# Designing a minibinder against Schistosoma putative cytochrome c oxidase polypeptide VIb

Target sequence: MISYDEFKDNCRESLETGDFEWMKIVPYDSRFPNTNQTPKCVQNFVDFQRCKRIYGEEYKACNYFMRTAQLLCPSSWIEKWEREVENNVLPYKI

Starting binder: SMYEIVELALEALDIIKELEEADGEESEELAEELFEILEELDDRGQYVKVFNIMQLLGQAGLGYVMEYIAKKSDDMKFYYDEVMEYQQ

The two are predicted to dock like this:
Amino acid sequence: MISYDEFKDNCRESLETGDFEWMKIVPYDSRFPNTNQTPKCVQNFVDFQRCKRIYGEEYKACNYFMRTAQLLCPSSWIEKWEREVENNVLPYKI
Amino acid sequence: SMYEIVELALEALDIIKELEEADGEESEELAEELFEILEELDDRGQYVKVFNIMQLLGQAGLGYVMEYIAKKSDDMKFYYDEVMEYQQ
Repeated sequence: MISYDEFKDNCRESLETGDFEWMKIVPYDSRFPNTNQTPKCVQNFVDFQRCKRIYGEEYKACNYFMRTAQLLCPSSWIEKWEREVENNVLPYKI
Repeated sequence: SMYEIVELALEALDIIKELEEADGEESEELAEELFEILEELDDRGQYVKVFNIMQLLGQAGLGYVMEYIAKKSDDMKFYYDEVMEYQQ
């Protein structure tokens, strides 16, 4: 997991360069090196989308699912799936 | 913007350092300022950053600050619980 100095140095570098990619990687670090969380990751992303469909985009309680998904899923998967939702091509039933 | 988000994170990190040297009323004021930053980051959908800042509080031995923040809302309680499980 990220240290204070590492986090601070990365923040300073991002302000200088405009590169924020390091900020998206943390949930997939060594915290869970031997555990496959993919089913829980996908389930939470899908449940977020279903929750918003049922209760509306402004219903903040749905954010619980996205908080969990962001902590379990690689950020690239979240970005891809968000694009797929927007384009109506997500392979999971919502 | 991502620049504003990074500036909020840097401010939170500075508050952590101030908390390491603070006591009494100053600690409570700094904890409240930190809570407001975390709520703003959470409102902006920056959940991993909130988690990381809460985790850094634990690393710094500032568990009482984490507990203060966790009592402020169920959303902050979520992060407290996740950090406690991660640090297991």

All structures and binding effects here are computed rather than measured, so they may be mistaken.

## Step 1

In the starting binder, our first reference, Glu7 touches target Leu15, Leu13 rests on target Tyr4, Phe7 and Lys8, and Phe78 covers target Tyr64, Arg67 and Leu71. What does E7D+L13H+F78L do?

Prediction: Binding is predicted to weaken greatly, and no reliable bound arrangement emerges. A polar histidine may suit the target's aromatic rings poorly, though any of the three substitutions could contribute.

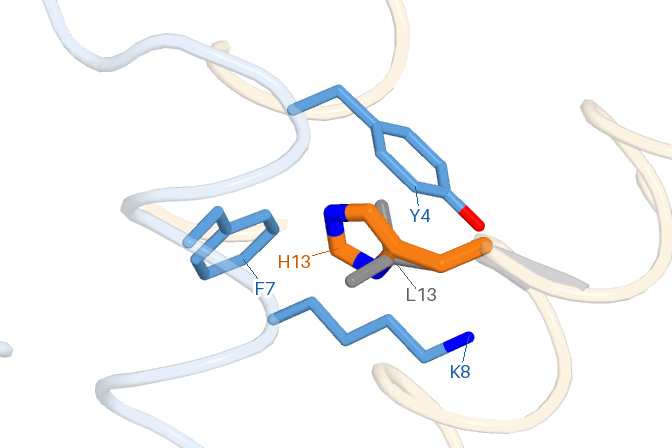
L13H overlaid on the reference pose, with the old side chain gray, the new one orange, and target Tyr4, Phe7 and Lys8 blue. Only one of the repeated predictions is pictured each time, with dashes for its possible hydrogen bonds; a bond that most other predictions lack is treated as absent in the text.

## Step 2

Binder Met2 lies against target Phe20 and Met23, and binder Tyr47 against target Met66, Arg67 and Gln70. How does M2K+Y47M fare?

Prediction: The pair is predicted to weaken binding sharply, leaving the binder's placement uncertain. Lysine brings a charge to an oily patch, and methionine lacks tyrosine's broad ring. Either could be costly.

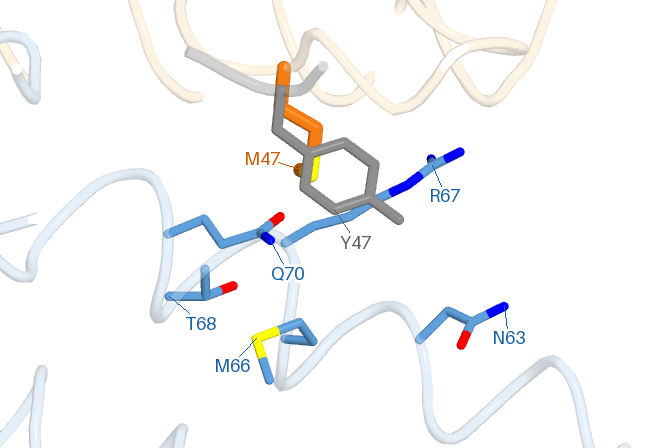
Y47M with target Met66, Arg67 and Gln70.

## Step 3

Binder Asp42 forms a salt bridge with target Arg67, which binder Tyr47 also touches. What follows from D42S+Y47I?

Prediction: Much weaker binding is expected, with no dependable pose. An arginine can pair its charge with an acid while lying against a ring, and this variant probably removes both kinds of support.

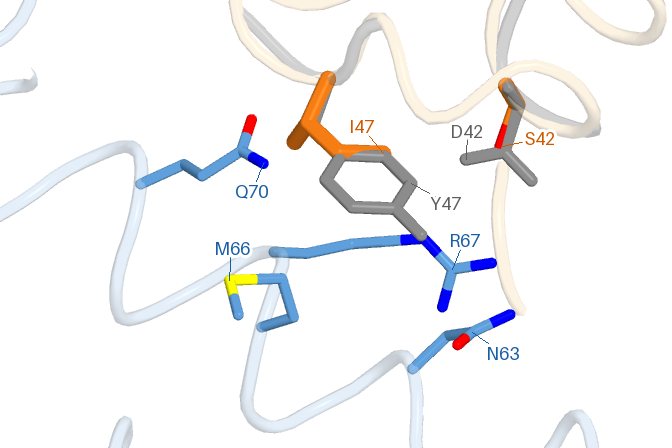
D42S+Y47I overlaid on the reference pose, near target Met66, Arg67 and Gln70.

## Step 4

Binder Glu82 rests on target Leu71. What if it changes along with Asp42, the partner of target Arg67, in D42S+E82G?

Prediction: This is predicted to weaken binding, again without a settled pose. Serine cannot form the salt bridge, and glycine may loosen the helix. The loss is milder than in step 3, hinting that replacing binder Tyr47 costs more than replacing Glu82.

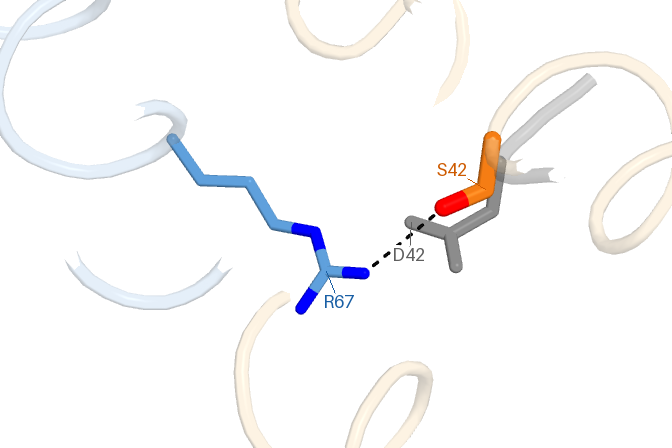
D42S with target Arg67.

## Step 5

Binder Gln55 touches target Met1, while binder Tyr79 leans on target Arg67 and hydrogen-bonds to it. What is the effect of Q55I+Y79K?

Prediction: Predicted binding falls steeply, and the complex cannot be modelled with confidence. Lysine may be repelled by the target's arginine, although its effect cannot be separated from that of isoleucine.

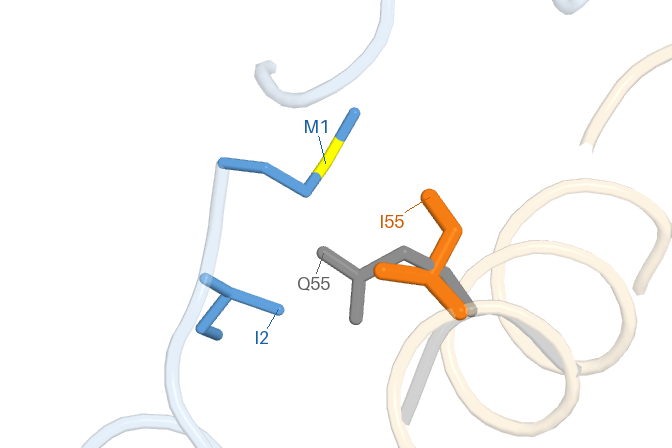
Q55I overlaid on the reference pose, beside target Met1 and Ile2.

## Step 6

Binder Leu13 and Ile53 both contact target Phe7, and binder Tyr79 contacts target Arg67. Where does L13W+I53Q+Y79D lead?

Prediction: The trio is predicted to weaken binding greatly, with no trustworthy placement. Tryptophan may crowd target Phe7, while glutamine gives it a polar neighbour. Aspartate complements arginine's charge but offers no ring to lie against.

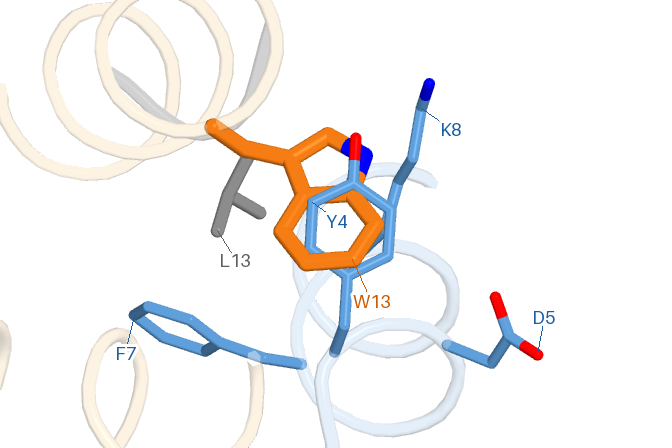
L13W overlaid on the reference pose, with target Tyr4, Asp5, Phe7 and Lys8.

## Step 7

On the binder's first helix, Leu10 meets target Lys8 and Cys11, and Leu13 meets target Tyr4, Phe7 and Lys8. Binder Tyr47 lies on target Arg67. How does L10F+L13V+Y47R compare?

Prediction: Binding is expected to be far weaker, and the pose is unresolved. Enlarging one leucine and shortening the other may spoil the fit, and the new arginine would face a like charge.

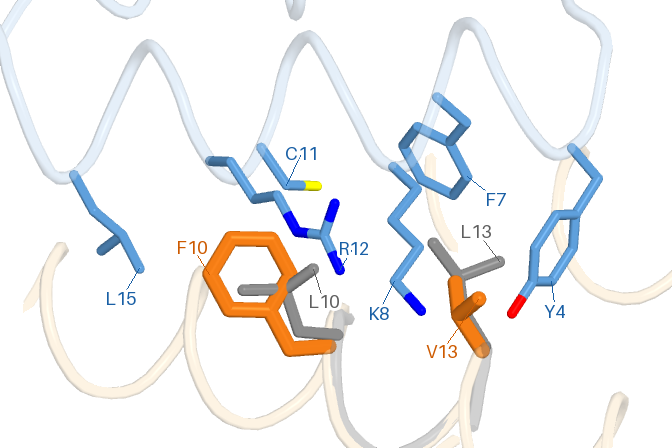
L10F+L13V overlaid on the reference pose, facing target Tyr4, Phe7, Lys8 and Cys11.

## Step 8

Binder Tyr86 touches target Met1 and hydrogen-bonds to its backbone, while binder Tyr47 spans target Met66, Arg67 and Gln70. What happens with Y47L+Y86W?

Prediction: These substitutions are predicted to weaken binding severely, leaving no reliable pose. Both tyrosine hydroxyls disappear and both shapes change, so hydrophobic bulk alone seems insufficient at one site or both.

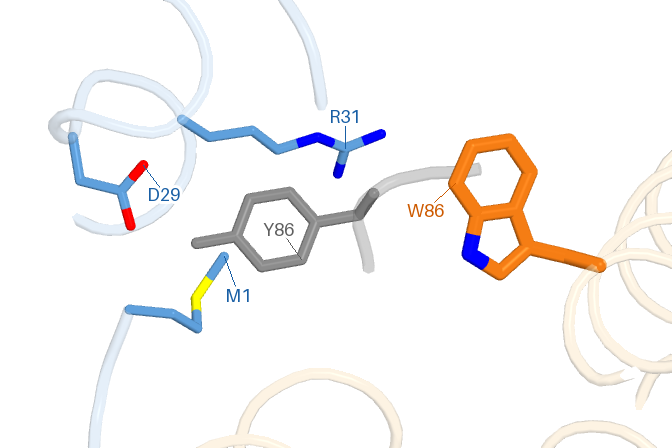
Y86W overlaid on the reference pose, near target Met1, Asp29 and Arg31.

## Step 9

Binder Tyr47 and Tyr79 both press against target Arg67. What does Y47M+Y79D make of this arrangement?

Prediction: A large loss of binding is predicted, with the binder's position in doubt. The added negative charge apparently cannot make up for removing two rings from around the arginine.

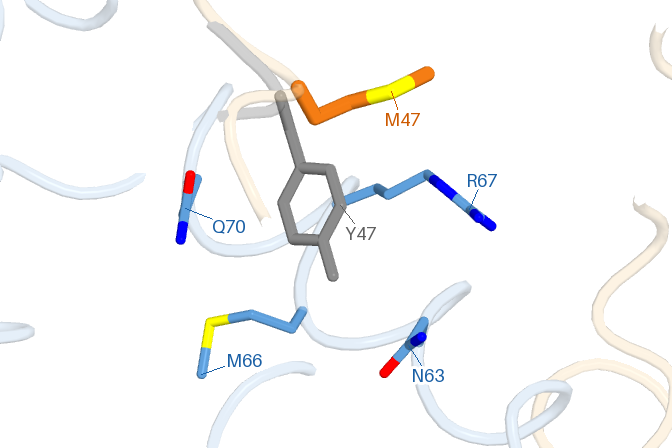
Y47M overlaid on the reference pose, with target Asn63, Met66, Arg67 and Gln70.

## Step 10

Binder Lys49 touches target Met23, binder Gln55 touches target Met1, and binder Phe78 covers target Tyr64, Arg67 and Leu71. How does K49Q+Q55S+F78E fare?

Prediction: The combination is predicted to strengthen binding and becomes the reference. Binder Gln49 stays against target Met23 and adds a hydrogen bond to its backbone, while the short Ser55 only grazes target Met1. Binder Glu78 still contacts target Tyr64 and forms a salt bridge with target Arg67.

Elsewhere, binder Gln59 gains a hydrogen bond to the backbone of target Ile2, and binder Phe51 and Tyr86 reach target Pro27. The new polar pairings plausibly help, but no single substitution can take the credit.

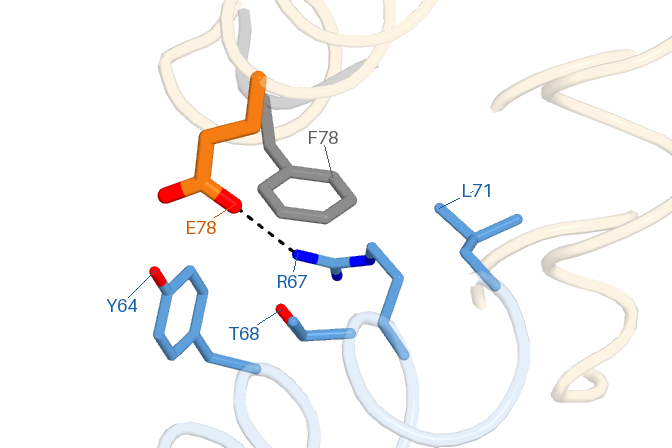
F78E with target Tyr64, Arg67, Thr68 and Leu71.

## Step 11

Binder Leu56 sits against target Ser3, Tyr4 and Phe7, and binder Tyr86 now lies along the target's Pro27, Tyr28 and Asp29. What does L56I+Y86E do?

Prediction: Binding is predicted to weaken, and the binder shifts. Its Ile56 keeps the same partners, but Glu86 leaves the loop and touches target Met1. Binder Tyr47 gains target Tyr64, yet binder Phe51 loses target Pro27, and the salt bridges from binder Asp14 and Asp42 break. The ring at position 86 may have helped hold the binder's orientation.

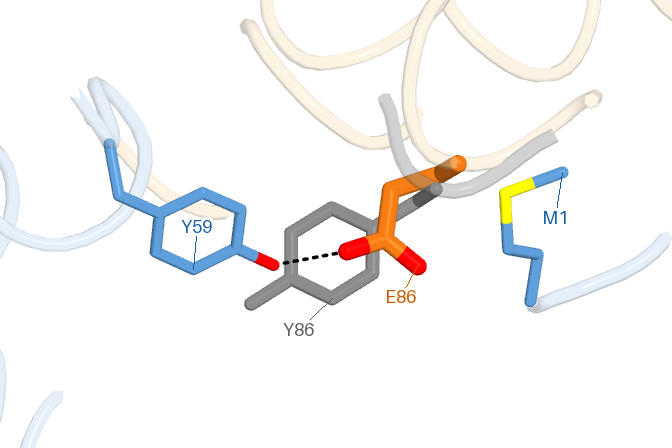
Y86E with target Met1 and Tyr59, the old binder overlaid on the new pose.

## Step 12

Binder Val48 brushes several target residues, including Met23, Val26 and Gln70. Binder Gln49 hydrogen-bonds to target Met23, and binder Gln87 touches target Met1. What comes of V48A+Q49I+Q87R?

Prediction: Weaker binding is predicted. Binder Ile49 contacts target Phe7, Trp22 and Met23 but cannot make the hydrogen bond, while binder Ala48 makes only light contact and Arg87 has no steady partner. Binder Ile5 and Phe51 gain hydrophobic contacts, which may not repay the lost hydrogen bond and the broken salt bridge from binder Asp14 to target Lys8.

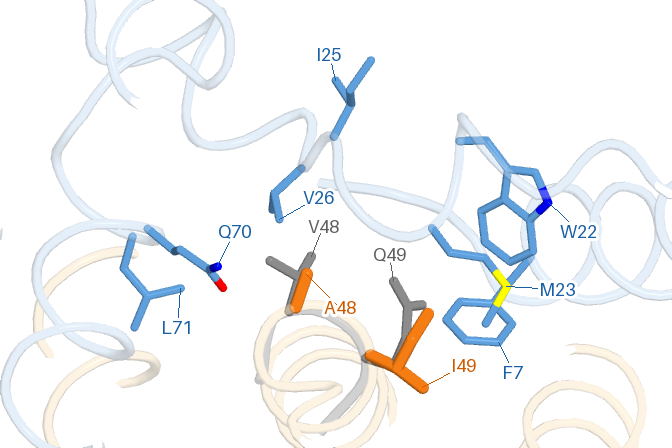
V48A+Q49I with target Phe7, Trp22, Met23, Val26 and Gln70.

## Step 13

Binder Met2 rests on target Phe20 and Met23, and binder Asp75 forms a salt bridge with target Arg67. How does M2I+D75Q compare?

Prediction: The pair is predicted to weaken binding greatly, with no dependable complex. Branched isoleucine may fit less well than flexible methionine, and glutamine gives up the charge, but their shares of the loss are unknown.

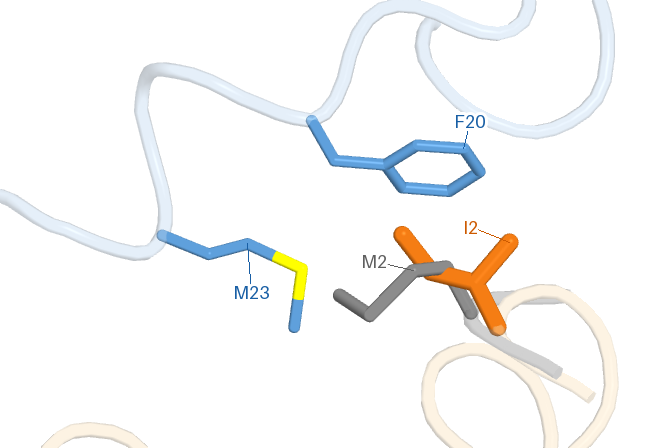
M2I overlaid on the reference pose, beside target Phe20 and Met23.

## Step 14

Binder Tyr3 touches target Leu15 and Phe20, binder Glu78 contacts target Tyr64 and Arg67, and binder Glu85 has no steady partner. What is the effect of Y3N+E78I+E85D?

Prediction: Predicted binding is essentially unchanged, so the reference stays. Binder Asn3 keeps only target Leu15, binder Ile78 keeps only target Tyr64, and binder Asp85 remains free. The salt bridges from binder positions 14 and 78 vanish, suggesting that neither is essential. The contacts do not show what offsets these losses.

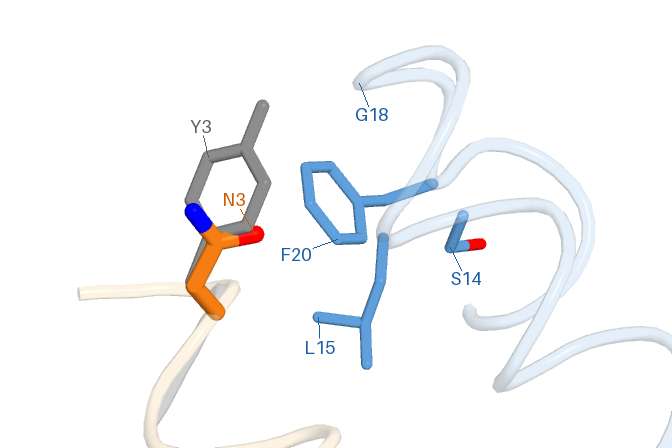
Y3N with target Ser14, Leu15, Gly18 and Phe20.

## Step 15

Binder Asp23 sits in a loop without lasting target contact, while binder Glu78 touches target Tyr64 and pairs with target Arg67. Where does D23E+E78Y lead?

Prediction: This variant is predicted to strengthen binding and takes over as the reference. Binder Tyr78 lies against target Tyr64, Arg67 and Leu71 and hydrogen-bonds to both the backbone and side chain of target Thr68. Binder Val48 also settles against target Gln70.

Tyrosine offers a ring like the original phenylalanine, with a polar tip added. Since binder Glu23 still has no steady contact, Tyr78 is the likelier cause, though it is not tested alone.

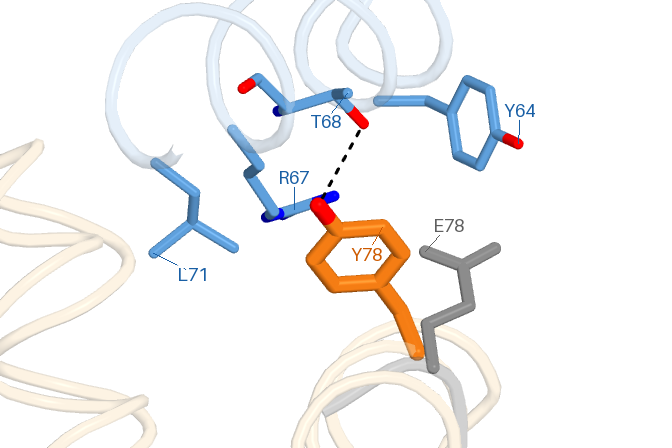
E78Y with target Tyr64, Arg67, Thr68 and Leu71.

## Step 16

Binder Tyr47 covers target Met66, Arg67 and Gln70, binder Gln49 bonds to target Met23, and binder Tyr86 touches target Pro27, Tyr28 and Arg31. What happens with Y47E+Q49I+Y86E?

Prediction: Binding is predicted to weaken sharply, and the pose moves. Binder Glu47 finds a salt bridge with target Lys80, binder Ile49 meets target Phe7, Trp22 and Met23, and binder Glu86 scarcely reaches target Met1. Binder Asp42 loses its salt bridge, and binder Ala9 and Val48 lose contacts too. The new charge pair seems a poor exchange for two rings and a hydrogen bond.

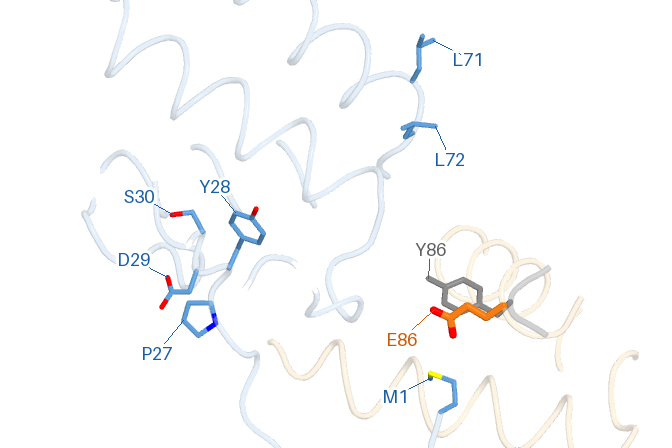
Y86E with target Met1, Pro27, Tyr28 and Asp29.

## Step 17

Binder Ile16 touches target Tyr4, binder Phe51 contacts target Pro27 and Leu71, and binder Glu82 now forms a salt bridge with target Arg31. What follows from I16Q+F51E+E82I?

Prediction: Far weaker binding is expected, and no reliable pose remains. Placing glutamate against proline and leucine is probably costly, because a charge must shed water without gaining a partner. The other substitutions may add to this by removing a hydrophobic contact and a salt bridge.

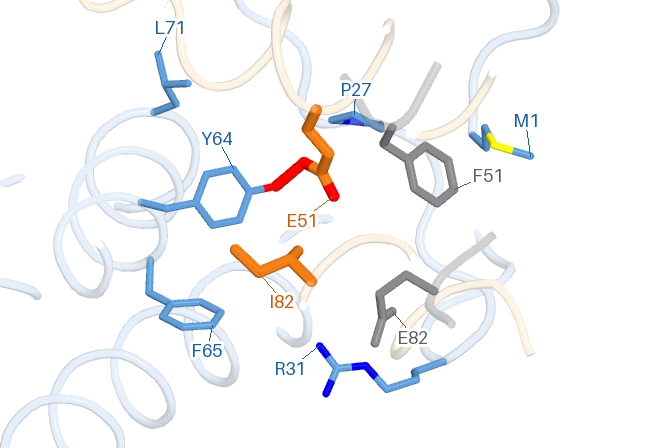
F51E+E82I with target Pro27, Arg31, Tyr64 and Leu71.

## Step 18

Binder Gln46, in a loop, lightly brushes target Met23, and binder Asp75 forms a salt bridge with target Arg67. How does Q46E+D75L fare?

Prediction: The pair is predicted to strengthen binding and is carried forward. Binder Leu75 lies against target Tyr64 and Arg67, and its backbone hydrogen-bonds to that tyrosine, while binder Glu46 still only grazes target Met23. Binder Glu85 gains a salt bridge with target Lys40, although binder Tyr79 loses its hydrogen bond to target Arg67 and binder Tyr86 leaves target Arg31.

Leucine may supply a hydrophobic fit that glutamine in step 13 could not, while binder Asp42 still balances the arginine's charge. Neither substitution is isolated, so this remains an inference.

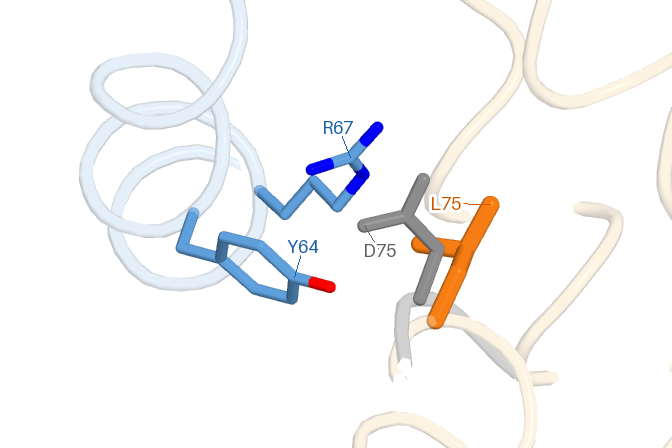
D75L with target Tyr64 and Arg67.

## The resulting design

The best design carries Q46E+K49Q+Q55S+D75L+F78Y together with the loop substitution D23E, and it is predicted to bind far more strongly than the starting binder.

Final binder: SMYEIVELALEALDIIKELEEAEGEESEELAEELFEILEELDDRGEYVQVFNIMSLLGQAGLGYVMEYIAKKSDLMKYYYDEVMEYQQ

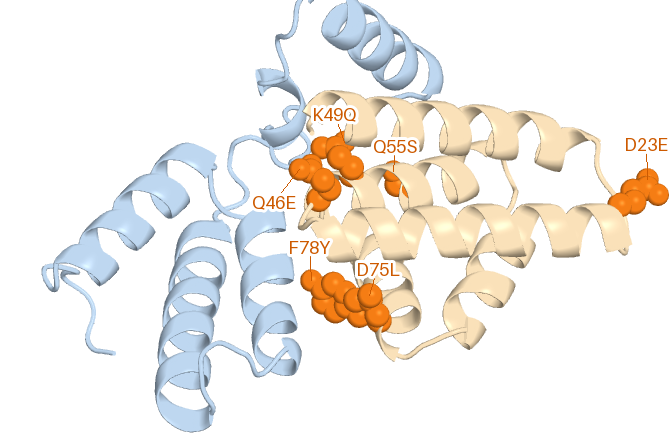
The final complex, with the target pale blue, the binder pale orange, and side chains that differ from the start as orange spheres.

## What this target wants

The predictions favor surrounding target Arg67 with broad side chains and one acid: binder Tyr47, Leu75, Tyr78 and Tyr79, with Asp42. Every variant replacing binder Tyr47 fares much worse, although each also carries other substitutions. Position 78 is more tolerant, with tyrosine adding hydrogen bonds to target Thr68.

Against target Tyr4, Phe7, Cys11, Phe20 and Met23, they favor keeping the hydrophobic face formed by binder Met2, Val6, Leu10, Leu13, Ile53 and Leu56. Binder Phe51 and Tyr86 provide rings for the target loop around Pro27, while binder Gln49 and Gln59 provide amides for exposed target backbone.

The predictions argue against placing charges at binder positions 2, 47, 51, 79 or 86, reshaping binder Leu13, or trading binder Gln49 for isoleucine. Because the substitutions come in groups, these patterns are firmer than the verdict on any single residue.